The target is a TfoX/Sxy family protein from bacteria, and the binder is a nanobody, numbered here sequentially along its chain.

Target sequence: MDTAERYATVVKALRRSRGVTTDAKGGFGTGALKTNDRIFAMLASGDRFVVKLPRSRVDALVDAGEGERYDPRHDGRLMKEWLVVGSRDGARWLALAKEALQFVRG

Starting nanobody: QVQLVESGGGSVQAGGSLRLSCAASGNIFSLYGVGWFRQAPGKEREGVAALNPRSGLTYYADSVKGRFTVSLDNAKNTVYLQMNSLKPEDTALYYCAARLRPSGKYRLSSSAYDYWGQGTQVTVSA

The predicted pose of the binder on its target:
């Protein structure tokens, strides 16, 4: 399953959740997932699935080998509350997107 | 200490394929990154591809995207660089490098890496 298909699965699972929006028109996961007009998960450039989590949670997941800190400009300026989710376990994508929804929702 | 040994270099005609190997002396899952770099005559060393063995995430230079694939063989403690559709511009000395700690540095930056192999030559003729 390629990255776009895996992301589309996450979008399909979460777009029914209360307060979740996306500008994607059904199908292939083209928009960021938002709650309260804030992005909590998206497929970023370079086929990277990124989720917004508290800094301490990002630190823990990186230490556990579940992802890496997000560097959107490839210049070493790391986002402290964004995780690039690892590719080893696709089931973790939905689980971490749900954590991100909870975090951003408040 | 981590020792890295590259192999698999050689000469090939344009359009051909080669697979480079980087064998590591320690447990490859203790590494935060394995990178492939290359240096052509008269040019600066540049990052080609990298893999984080812990997360499975991979990184590619735009010039090789779609043609090169980095992969891991855990049983052999080895990272591979599969190079397809080779071009004369791919001619270079190819190095394997290892990153031992989490870092904020870009994965294709040579400064992100602590240990380096001696390199293996790849020559692509027109």
């Amino acid at each position: 399953m390629d990255t776009a298909e895996r992301y589309a699965t996450v979008v399909k699972a979460l777009r029914r959740s209360r307060g979740v929006t996306t500008d994607a028109k059904g199908g292939f996961g083209t928009g960021a997932l938002k709650t309260n007009d804030r992005i909590f998960a998206m497929l970023a450039s370079g086929d990277r699935f990124v989720v917004k989590l508290p800094r301490s949670r990002v630190d823990a997941l990186v230490d556990a080998g579940e992802g890496e800190r997000y560097d959107p400009r490839h210049d070493g300026r790391l986002m402290k509350e964004w995780l690039v989710v690892g590719s080893r376990d696709g089931a973790r994508w939905l689980a971490l997107a749900k954590e991100a929804l909870q975090f951003v929702r408040g | 200490q981590v020792q890295l040994v590259e192999s698999g270099g050689g000469s090939v005609q344009a359009g051909g394929s080669l697979r480079l190997s980087c064998a590591a002396s320690g447990n490859i899952f203790s590494l935060y990154g394995v990178g492939w770099f290359r240096q052509a005559p008269g040019k600066e060393r540049e990052g080609v591809a990298a893999l984080n063995p812990r997360s499975g995430l991979t990184y590619y230079a735009d010039s090789v995207k779609g043609r090169f694939t980095v992969s891991l063989d855990n049983a052999k403690n080895t990272v591979y660089l599969q190079m397809n559709s080779l071009k004369p511009e791919d001619t270079a000395l190819y190095y394997c490098a290892a990153r031992l700690r989490p870092s904020g540095k870009y994965r294709l930056s040579s400064s992100a890496y602590d240990y380096w192999g001696q390199g293996t030559q790849v020559t692509v003729s027109a």

Every structure and every binding outcome described here was computed, not measured at the bench.

The first variant carries two mutations in CDR2, the second of the nanobody's three binding loops: proline 53 to alanine and leucine 57 to isoleucine. Pro53 uses its backbone to hydrogen-bond the target's Arg88, while Leu57 rests against the target's Glu68, Val84 and Gly86. The pair is expected to be a weaker binder, so the starting sequence remains the working design. The model finds no placement it trusts for either new residue. Isoleucine is as greasy as leucine but branches differently, so a poorer fit against Val84 and Gly86 may be part of the story, though the two mutations cannot be separated.

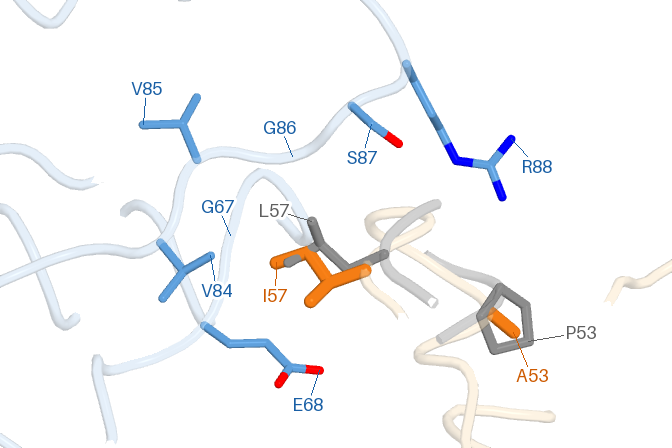
Leucine 57 to isoleucine and proline 53 to alanine, with the old side chains in gray, the new ones in orange and target residues including Glu68, Val84, Gly86 and Arg88 in blue. In every panel, a dashed line is a polar contact in that particular model; the text follows the consensus of the predictions, so the two can differ.

Two more CDR2 positions change in the next variant, glycine 56 to arginine and tyrosine 59 to isoleucine. Gly56 makes a backbone hydrogen bond to the target's Ser87. Tyr59 lies against Arg48 and Glu68 of the target and also hydrogen-bonds Glu68. This variant scores far below the working design, which stays as it was. No dependable pose emerges, so there are no new contacts to read. Isoleucine cannot form the hydrogen bond that tyrosine makes to Glu68, which probably contributes, but the bulky, charged arginine arrived at the same time.

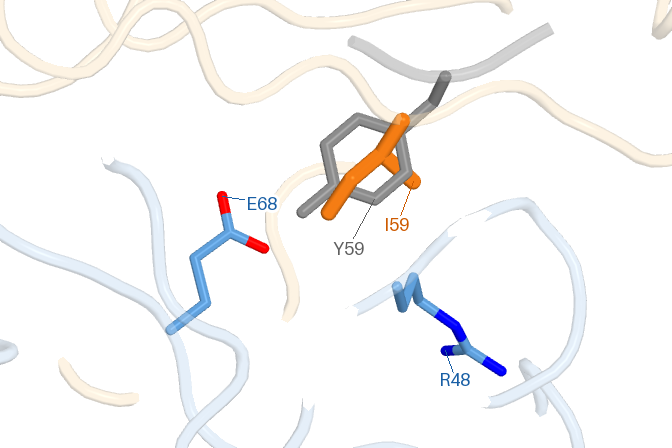
Tyrosine 59 to isoleucine, drawn with the target's Arg48 and Glu68.

Another variant pairs a CDR2 mutation, asparagine 52 to tyrosine, with one in CDR3, the third binding loop: tyrosine 106 to aspartate. Asn52 touches the target's Glu68 and hydrogen-bonds it, and Tyr106 sits against the target's His74. Together the mutations are expected to hurt binding, and neither is kept. The model is unsure where the altered loops go. One plausible cost is that tyrosine is much larger than asparagine and may crowd the space beside Glu68, but the contacts do not say which mutation matters more.

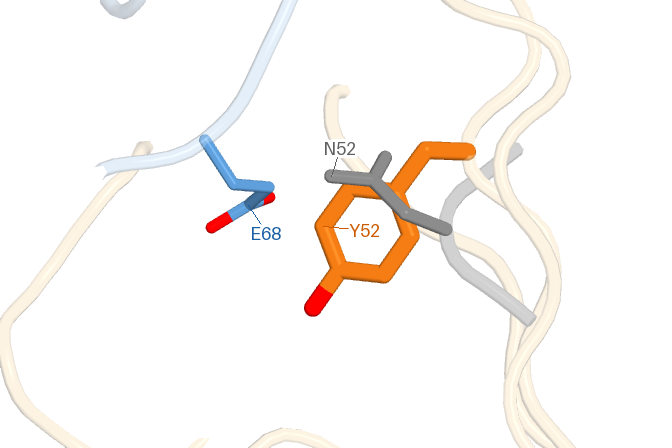
Asparagine 52 to tyrosine, drawn with the target's Glu68.

Next come proline 53 to valine and serine 55 to proline. Pro53 still offers its backbone hydrogen bond to the target's Arg88. Ser55 does two jobs: it hydrogen-bonds the target's Glu68, and its backbone pairs with the backbone of Ser87. The double mutant is predicted to bind much more weakly, and the working design is unchanged. Its pose is not reliable. Proline has no polar side chain and no backbone N–H, so it is a poor stand-in for a serine with both roles, although valine 53 may share the blame.

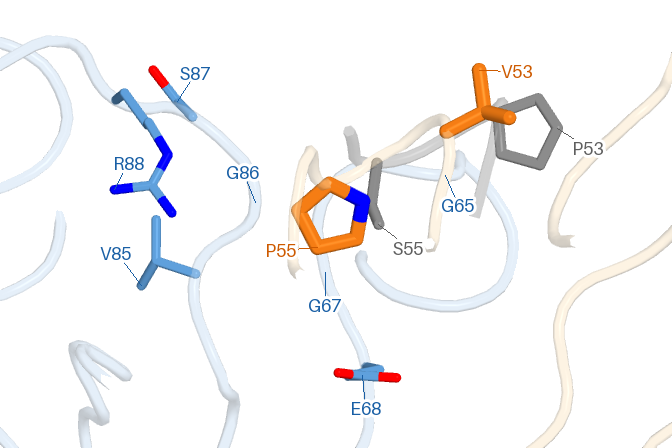
Serine 55 to proline and proline 53 to valine, drawn with target residues including Glu68, Ser87 and Arg88.

A single mutation in CDR3 follows, glycine 104 to aspartate. With no side chain to offer, Gly104 only grazes the target's Gly76 and Leu78. The variant scores above the working design and replaces it, so aspartate 104 is carried forward. The new side chain forms a salt bridge with the target's Arg69 and rests against Leu78. Here the inference is fairly direct, since the mutation stands alone: a negative charge has been placed within reach of a positive one that the glycine left unanswered.

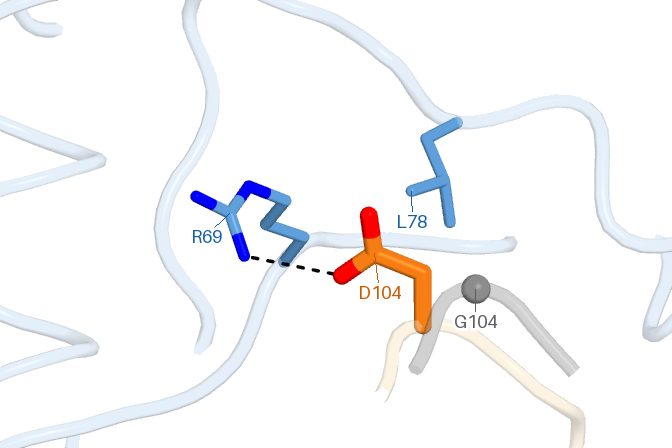
Glycine 104 to aspartate, drawn with the target's Arg69 and Leu78.

On that background, one variant combines leucine 57 to threonine with tyrosine 106 to phenylalanine. Leu57 still lies against the target's Glu68, Val84 and Gly86, and Tyr106 against His74. The pair is expected to be a far weaker binder and is dropped. Neither new residue has a position the model stands behind. Threonine is smaller and more polar than leucine, which suits the nonpolar surface of Val84 poorly, while phenylalanine differs from tyrosine only by a hydroxyl. That makes position 57 the likelier culprit, without proving it.

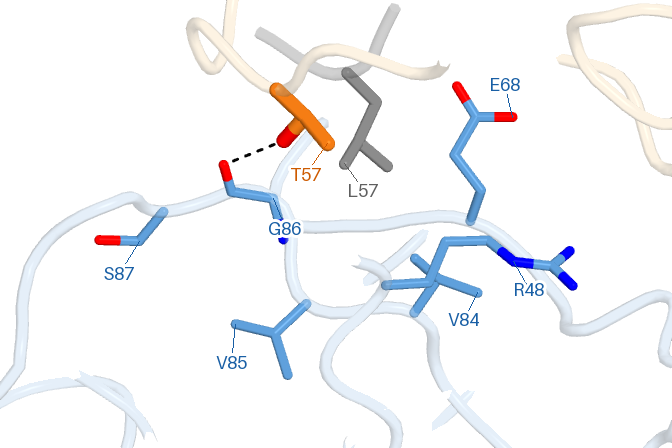
Leucine 57 to threonine, drawn with target residues including Arg48, Glu68, Val84 and Gly86.

Now a mutation in CDR1, the first binding loop, tyrosine 32 to phenylalanine, is joined by serine 55 to aspartate in CDR2. Tyr32 makes only slight contact with the target's Asp63, whereas Ser55 keeps its hydrogen bond to Glu68 and its backbone pairing with Ser87. This variant falls far below the working design, which carries on unaltered. The prediction gives no firm pose. Aspartate and the target's Glu68 are both negative, so repulsion at position 55 is a reasonable suspicion.

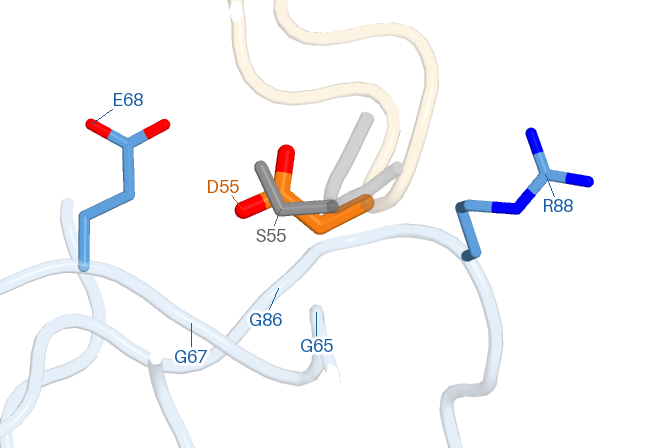
Serine 55 to aspartate, laid onto the earlier design's pose and drawn with target residues including Glu68, Gly86 and Arg88.

Position 55 then changes by itself, serine to methionine. The serine being replaced has the same two roles, a hydrogen bond to the target's Glu68 and a backbone pairing with Ser87. Methionine scores below the working design, and serine stays. This time the pose is readable. The backbone pairing with Ser87 survives and methionine covers Gly67 and Val85, but the hydrogen bond to Glu68 is gone. Around it, Gly56 loses its backbone bond to Ser87, Tyr59 its packing on Glu68 and Asp104 its packing on Leu78, while Pro102 and Tyr106 pick up some contacts. The long nonpolar side chain seems to gain less than the small polar one gave.

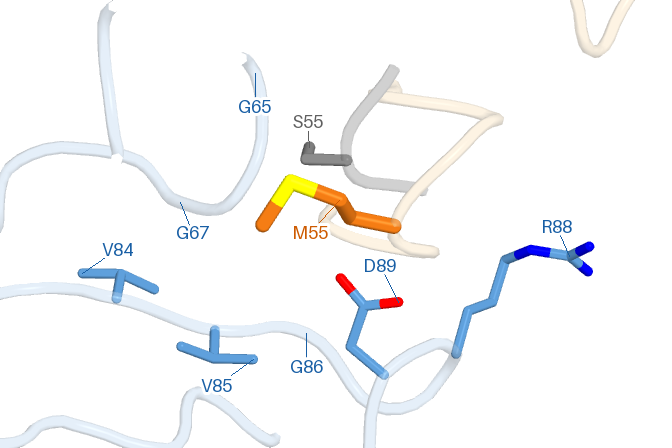
Serine 55 to methionine, drawn with target residues including Gly67, Val85, Gly86 and Arg88.

The following variant sets leucine 57 to arginine beside tyrosine 106 to phenylalanine. The leucine's partners are again the target's Glu68, Val84 and Gly86, and the tyrosine's is His74. Binding is predicted to be much weaker, and both original residues remain. No reliable contacts are available for the new ones. Arginine might have been drawn to Glu68, but it is also long and charged, an awkward replacement for a side chain resting on Val84, and Arg48 nearby carries the same charge.

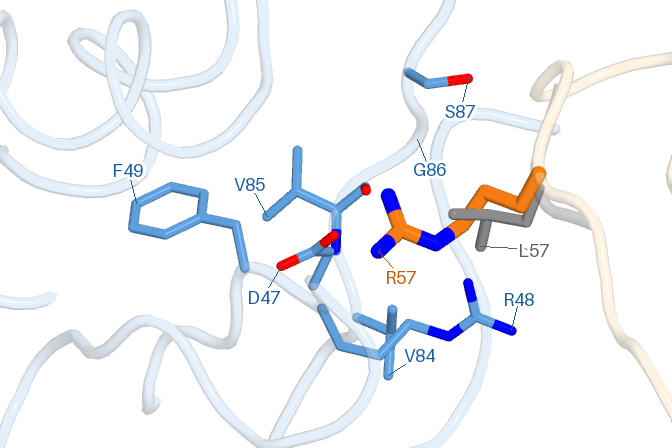
Leucine 57 to arginine, laid onto the earlier design's pose and drawn with target residues including Arg48, Val84 and Gly86.

Serine 55 to tyrosine and tyrosine 106 to serine come next. The first removes the residue that hydrogen-bonds the target's Glu68 and pairs with the backbone of Ser87; the second removes the ring lying against His74. The variant is expected to be a far weaker binder, leaving the working design in place. The model offers no convincing pose. Tyrosine is polar but far bulkier than serine, so size may be the trouble at position 55, with the loss of the aromatic ring at 106 as a possible second cost.

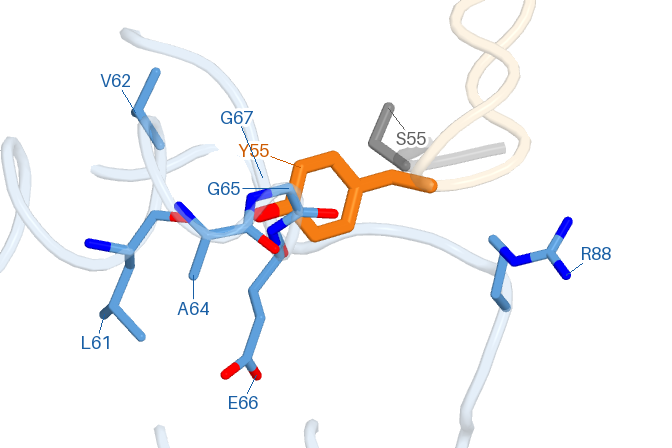
Serine 55 to tyrosine, laid onto the earlier design's pose and drawn with target residues including Ala64, Gly65, Gly67 and Arg88.

In CDR1, phenylalanine 29 to leucine is tried alone. Phe29 lies against the target's Arg88. The variant scores level with the working design, and phenylalanine is kept for now. Leucine makes only a faint contact with Arg88. Apparently the aromatic ring's packing there contributes little that the prediction can detect.

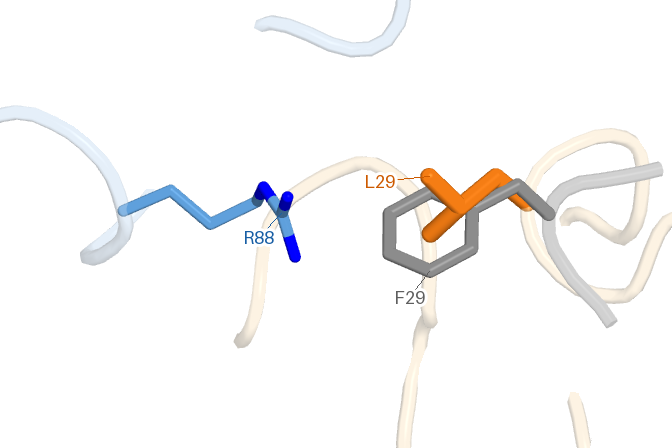
Phenylalanine 29 to leucine, drawn with the target's Arg88.

Two CDR2 mutations come together in the next variant, asparagine 52 to methionine and threonine 58 to aspartate. Asn52 touches and hydrogen-bonds the target's Glu68, and Thr58 makes a backbone hydrogen bond to Arg48. The pair is expected to help, and both mutations join the working design. Asp58 keeps the backbone bond and adds a salt bridge with Arg48, a natural match of opposite charges. Met52 has no lasting contact. Elsewhere, Tyr32 now hydrogen-bonds the backbone of Val62 and rests on Gly65, and Ser55 reaches Glu66, while Asp104 loses Arg69 and Leu78 and Tyr106 loses His74. The salt bridge at 58 is the clearest gain, but methionine's share is not isolated.

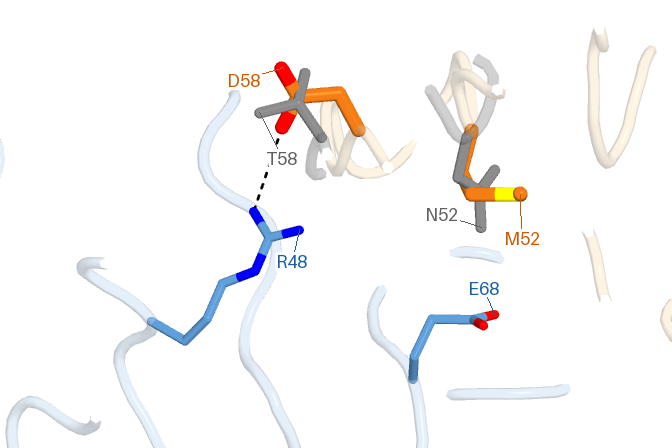
Asparagine 52 to methionine and threonine 58 to aspartate, drawn with the target's Arg48 and Glu68.

Phenylalanine 29 to leucine returns, this time with glycine 33 to asparagine, also in CDR1. Phe29 still packs against the target's Arg88, and Gly33 has no steady contact with the target. The variant scores above the working design, and both mutations are carried forward. Leu29 again only brushes Arg88, and Asn33 touches nothing on the target consistently. What does change is at a distance: Asp104 regains its salt bridge with Arg69 and its packing on Leu78. The direct contacts of the mutated residues do not explain the improvement, and it cannot be assigned to either one.

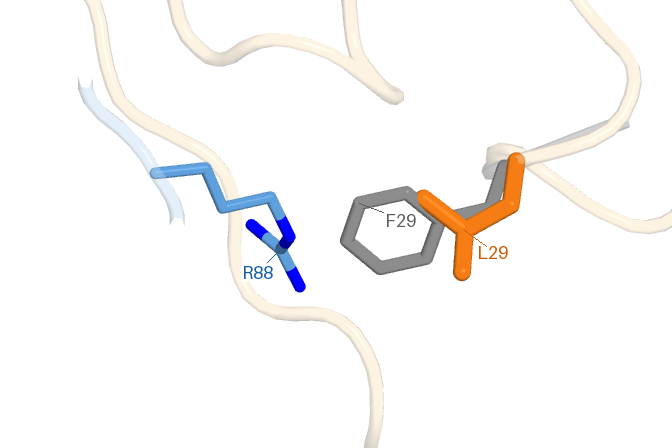
Phenylalanine 29 to leucine, drawn with the target's Arg88.

Back in CDR2, arginine 54 to glycine is combined with leucine 57 to phenylalanine. Arg54 reaches out to hydrogen-bond the backbone of the target's Ala64 and rests on Gly65. Leu57 now covers Arg48, Gly67, Glu68, Val84 and Gly86. The variant is predicted to be a much weaker binder, and neither mutation stays. The nanobody settles into a different pose, in which Phe57 retains most of leucine's neighbors but not Arg48, and Gly54 makes a backbone hydrogen bond to Arg88. Glycine has no side chain to replace arginine's reach, a likely part of the loss, though the larger ring at 57 may also matter.

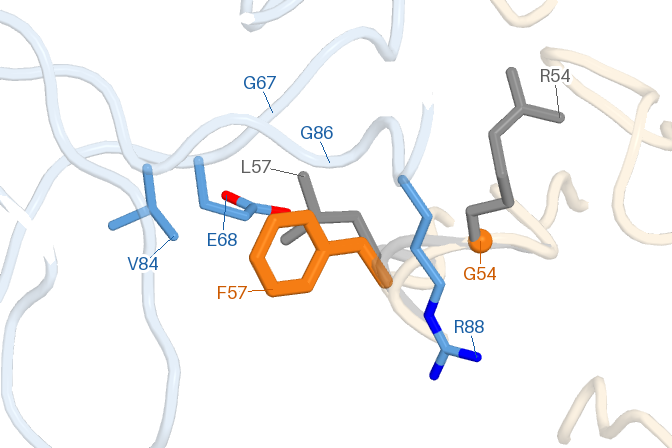
Leucine 57 to phenylalanine and arginine 54 to glycine, with the old binder laid onto the new pose and target residues including Glu68, Val84 and Arg88.

CDR1 changes twice in the next variant, leucine 29 to isoleucine and tyrosine 32 to threonine. Leu29 barely meets the target's Arg88, but Tyr32 hydrogen-bonds the backbone of Val62 and lies on Gly65. The result is expected to be a weaker binder, so leucine and tyrosine remain. Neither new residue keeps a steady contact. Threonine is polar but much shorter than tyrosine, and probably cannot cover the same ground.

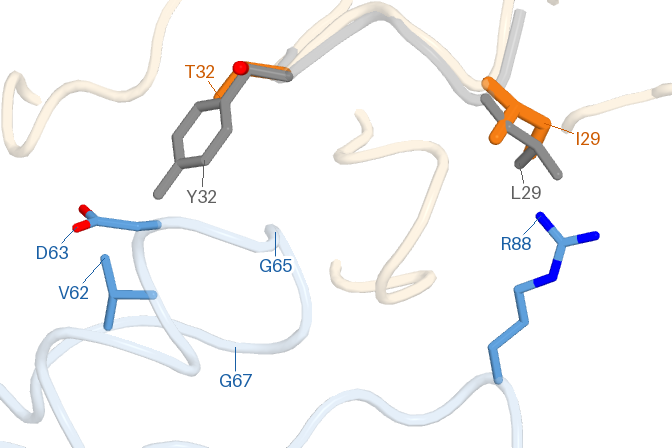
Tyrosine 32 to threonine and leucine 29 to isoleucine, drawn with target residues including Val62, Gly65 and Arg88.

Leucine 57 to histidine is a lone mutation. The leucine it replaces packs against the target's Arg48, Gly67, Glu68, Val84 and Gly86. Histidine scores far below the working design, and leucine holds its place. The pose is too uncertain to interpret, but with nothing else altered, the loss belongs to this position. A polar ring is likely a poor substitute for a compact greasy side chain against Val84.

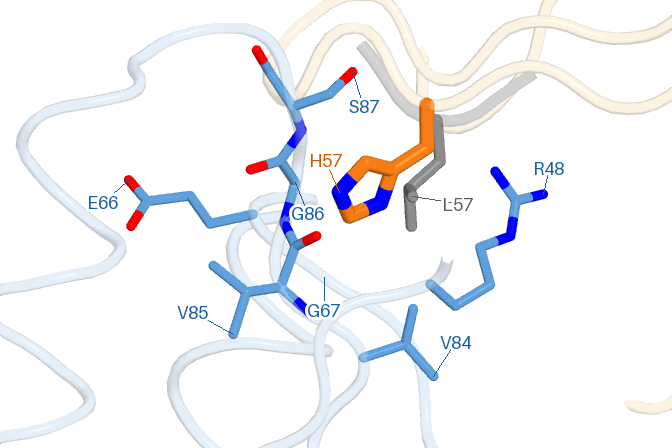
Leucine 57 to histidine, laid onto the earlier design's pose and drawn with target residues including Arg48, Gly67, Val84 and Gly86.

Tyrosine 32 to leucine is then paired with glycine 56 to arginine. Tyr32 holds the backbone of the target's Val62 and covers Gly65, and Gly56 gives its backbone hydrogen bond to Ser87. Together the mutations are expected to hurt binding badly, and the working design stands. Leu32 makes only light contact with Asp63, Ala64 and Gly65. Arg56 is pressed against the target's Arg88, which bears the same charge. Arg54 also loses Gly65, Ser55 its backbone pairing with Arg88, and Asp104 its salt bridge with Arg69. Like charges meeting at 56 probably add to the damage, alongside the lost tyrosine hydrogen bond.

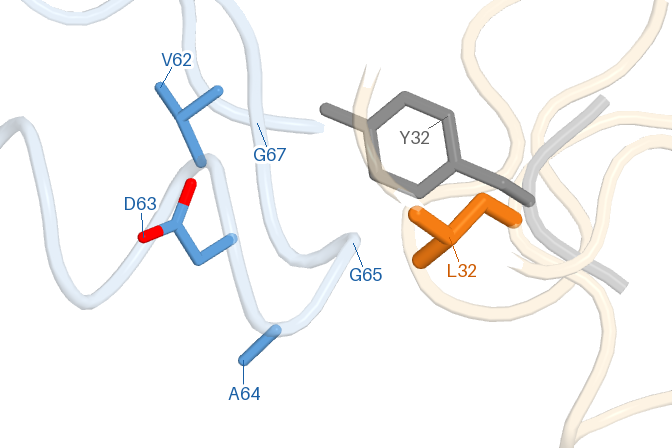
Tyrosine 32 to leucine, drawn with the target's Val62, Asp63, Ala64, Gly65 and Gly67.

One more CDR2 pair is arginine 54 to serine with aspartate 58 to serine. Arg54 hydrogen-bonds the backbone of the target's Ala64 and packs on Gly65, while Asp58 holds Arg48 through a salt bridge and a backbone hydrogen bond. The variant is predicted to bind far more weakly, and both residues stay. There is no trustworthy pose. Serine is shorter than arginine and carries no charge to answer Arg48, so either loss, or both, could be responsible.

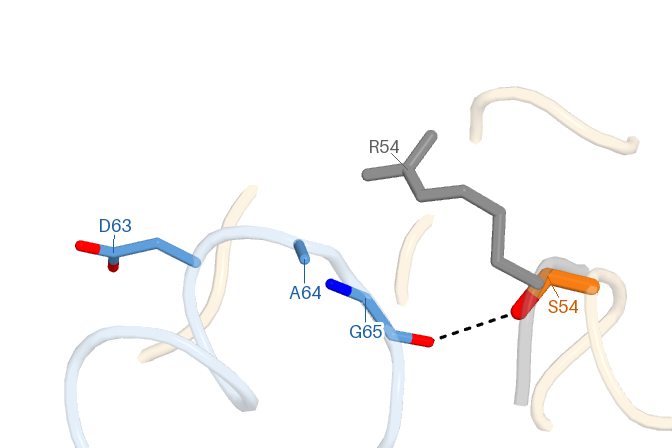
Arginine 54 to serine, drawn with the target's Asp63, Ala64 and Gly65.

The overall best is therefore the working design with leucine 29, asparagine 33, methionine 52, aspartate 58 and aspartate 104, which is predicted to be a far stronger binder than the starting nanobody.

Final design: QVQLVESGGGSVQAGGSLRLSCAASGNILSLYNVGWFRQAPGKEREGVAALMPRSGLDYYADSVKGRFTVSLDNAKNTVYLQMNSLKPEDTALYYCAARLRPSDKYRLSSSAYDYWGQGTQVTVSA

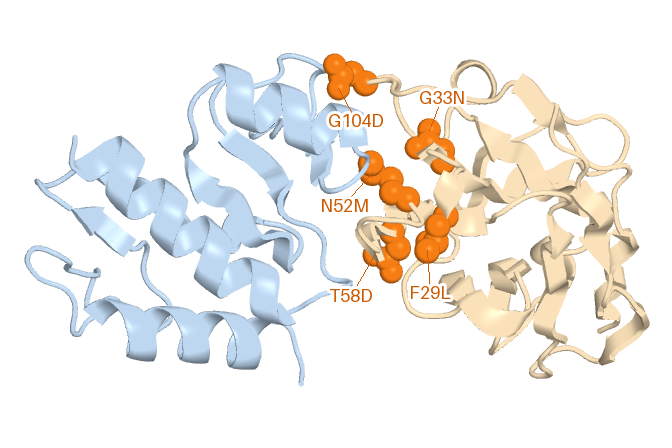
The whole final complex, with the target in pale blue, the binder in pale orange and the side chains that differ from the start as orange spheres.

What this target seems to want is a CDR2 that fits closely, with charges placed to match its own. The predictions favor leucine at position 57, against Arg48, Gly67, Glu68, Val84 and Gly86. Histidine alone is costly there, and isoleucine, threonine, arginine and phenylalanine all appear in weaker variants, though always with a second mutation. Serine suits position 55: methionine alone is worse, and proline, aspartate and tyrosine fare badly in company.

Acidic side chains are favored where the target shows arginines. Aspartate 104 facing Arg69 is the best supported, having helped by itself; aspartate 58 facing Arg48 makes good chemical sense but arrived with methionine 52. The reverse also seems to hold, since arginine at position 56, close to Arg88, occurs only in much weaker variants, so a small glycine there looks prudent.

Keeping arginine 54 for its reach to Ala64 and Gly65, tyrosine 32 for Val62 and Gly65, and tyrosine 59 for Glu68 is also favored, more tentatively, because none of them was changed alone. Position 29 appears forgiving between phenylalanine and leucine. The benefit that came with asparagine 33 remains unexplained, and the needs of positions 53 and 106 remain unsettled, because their mutations never came alone.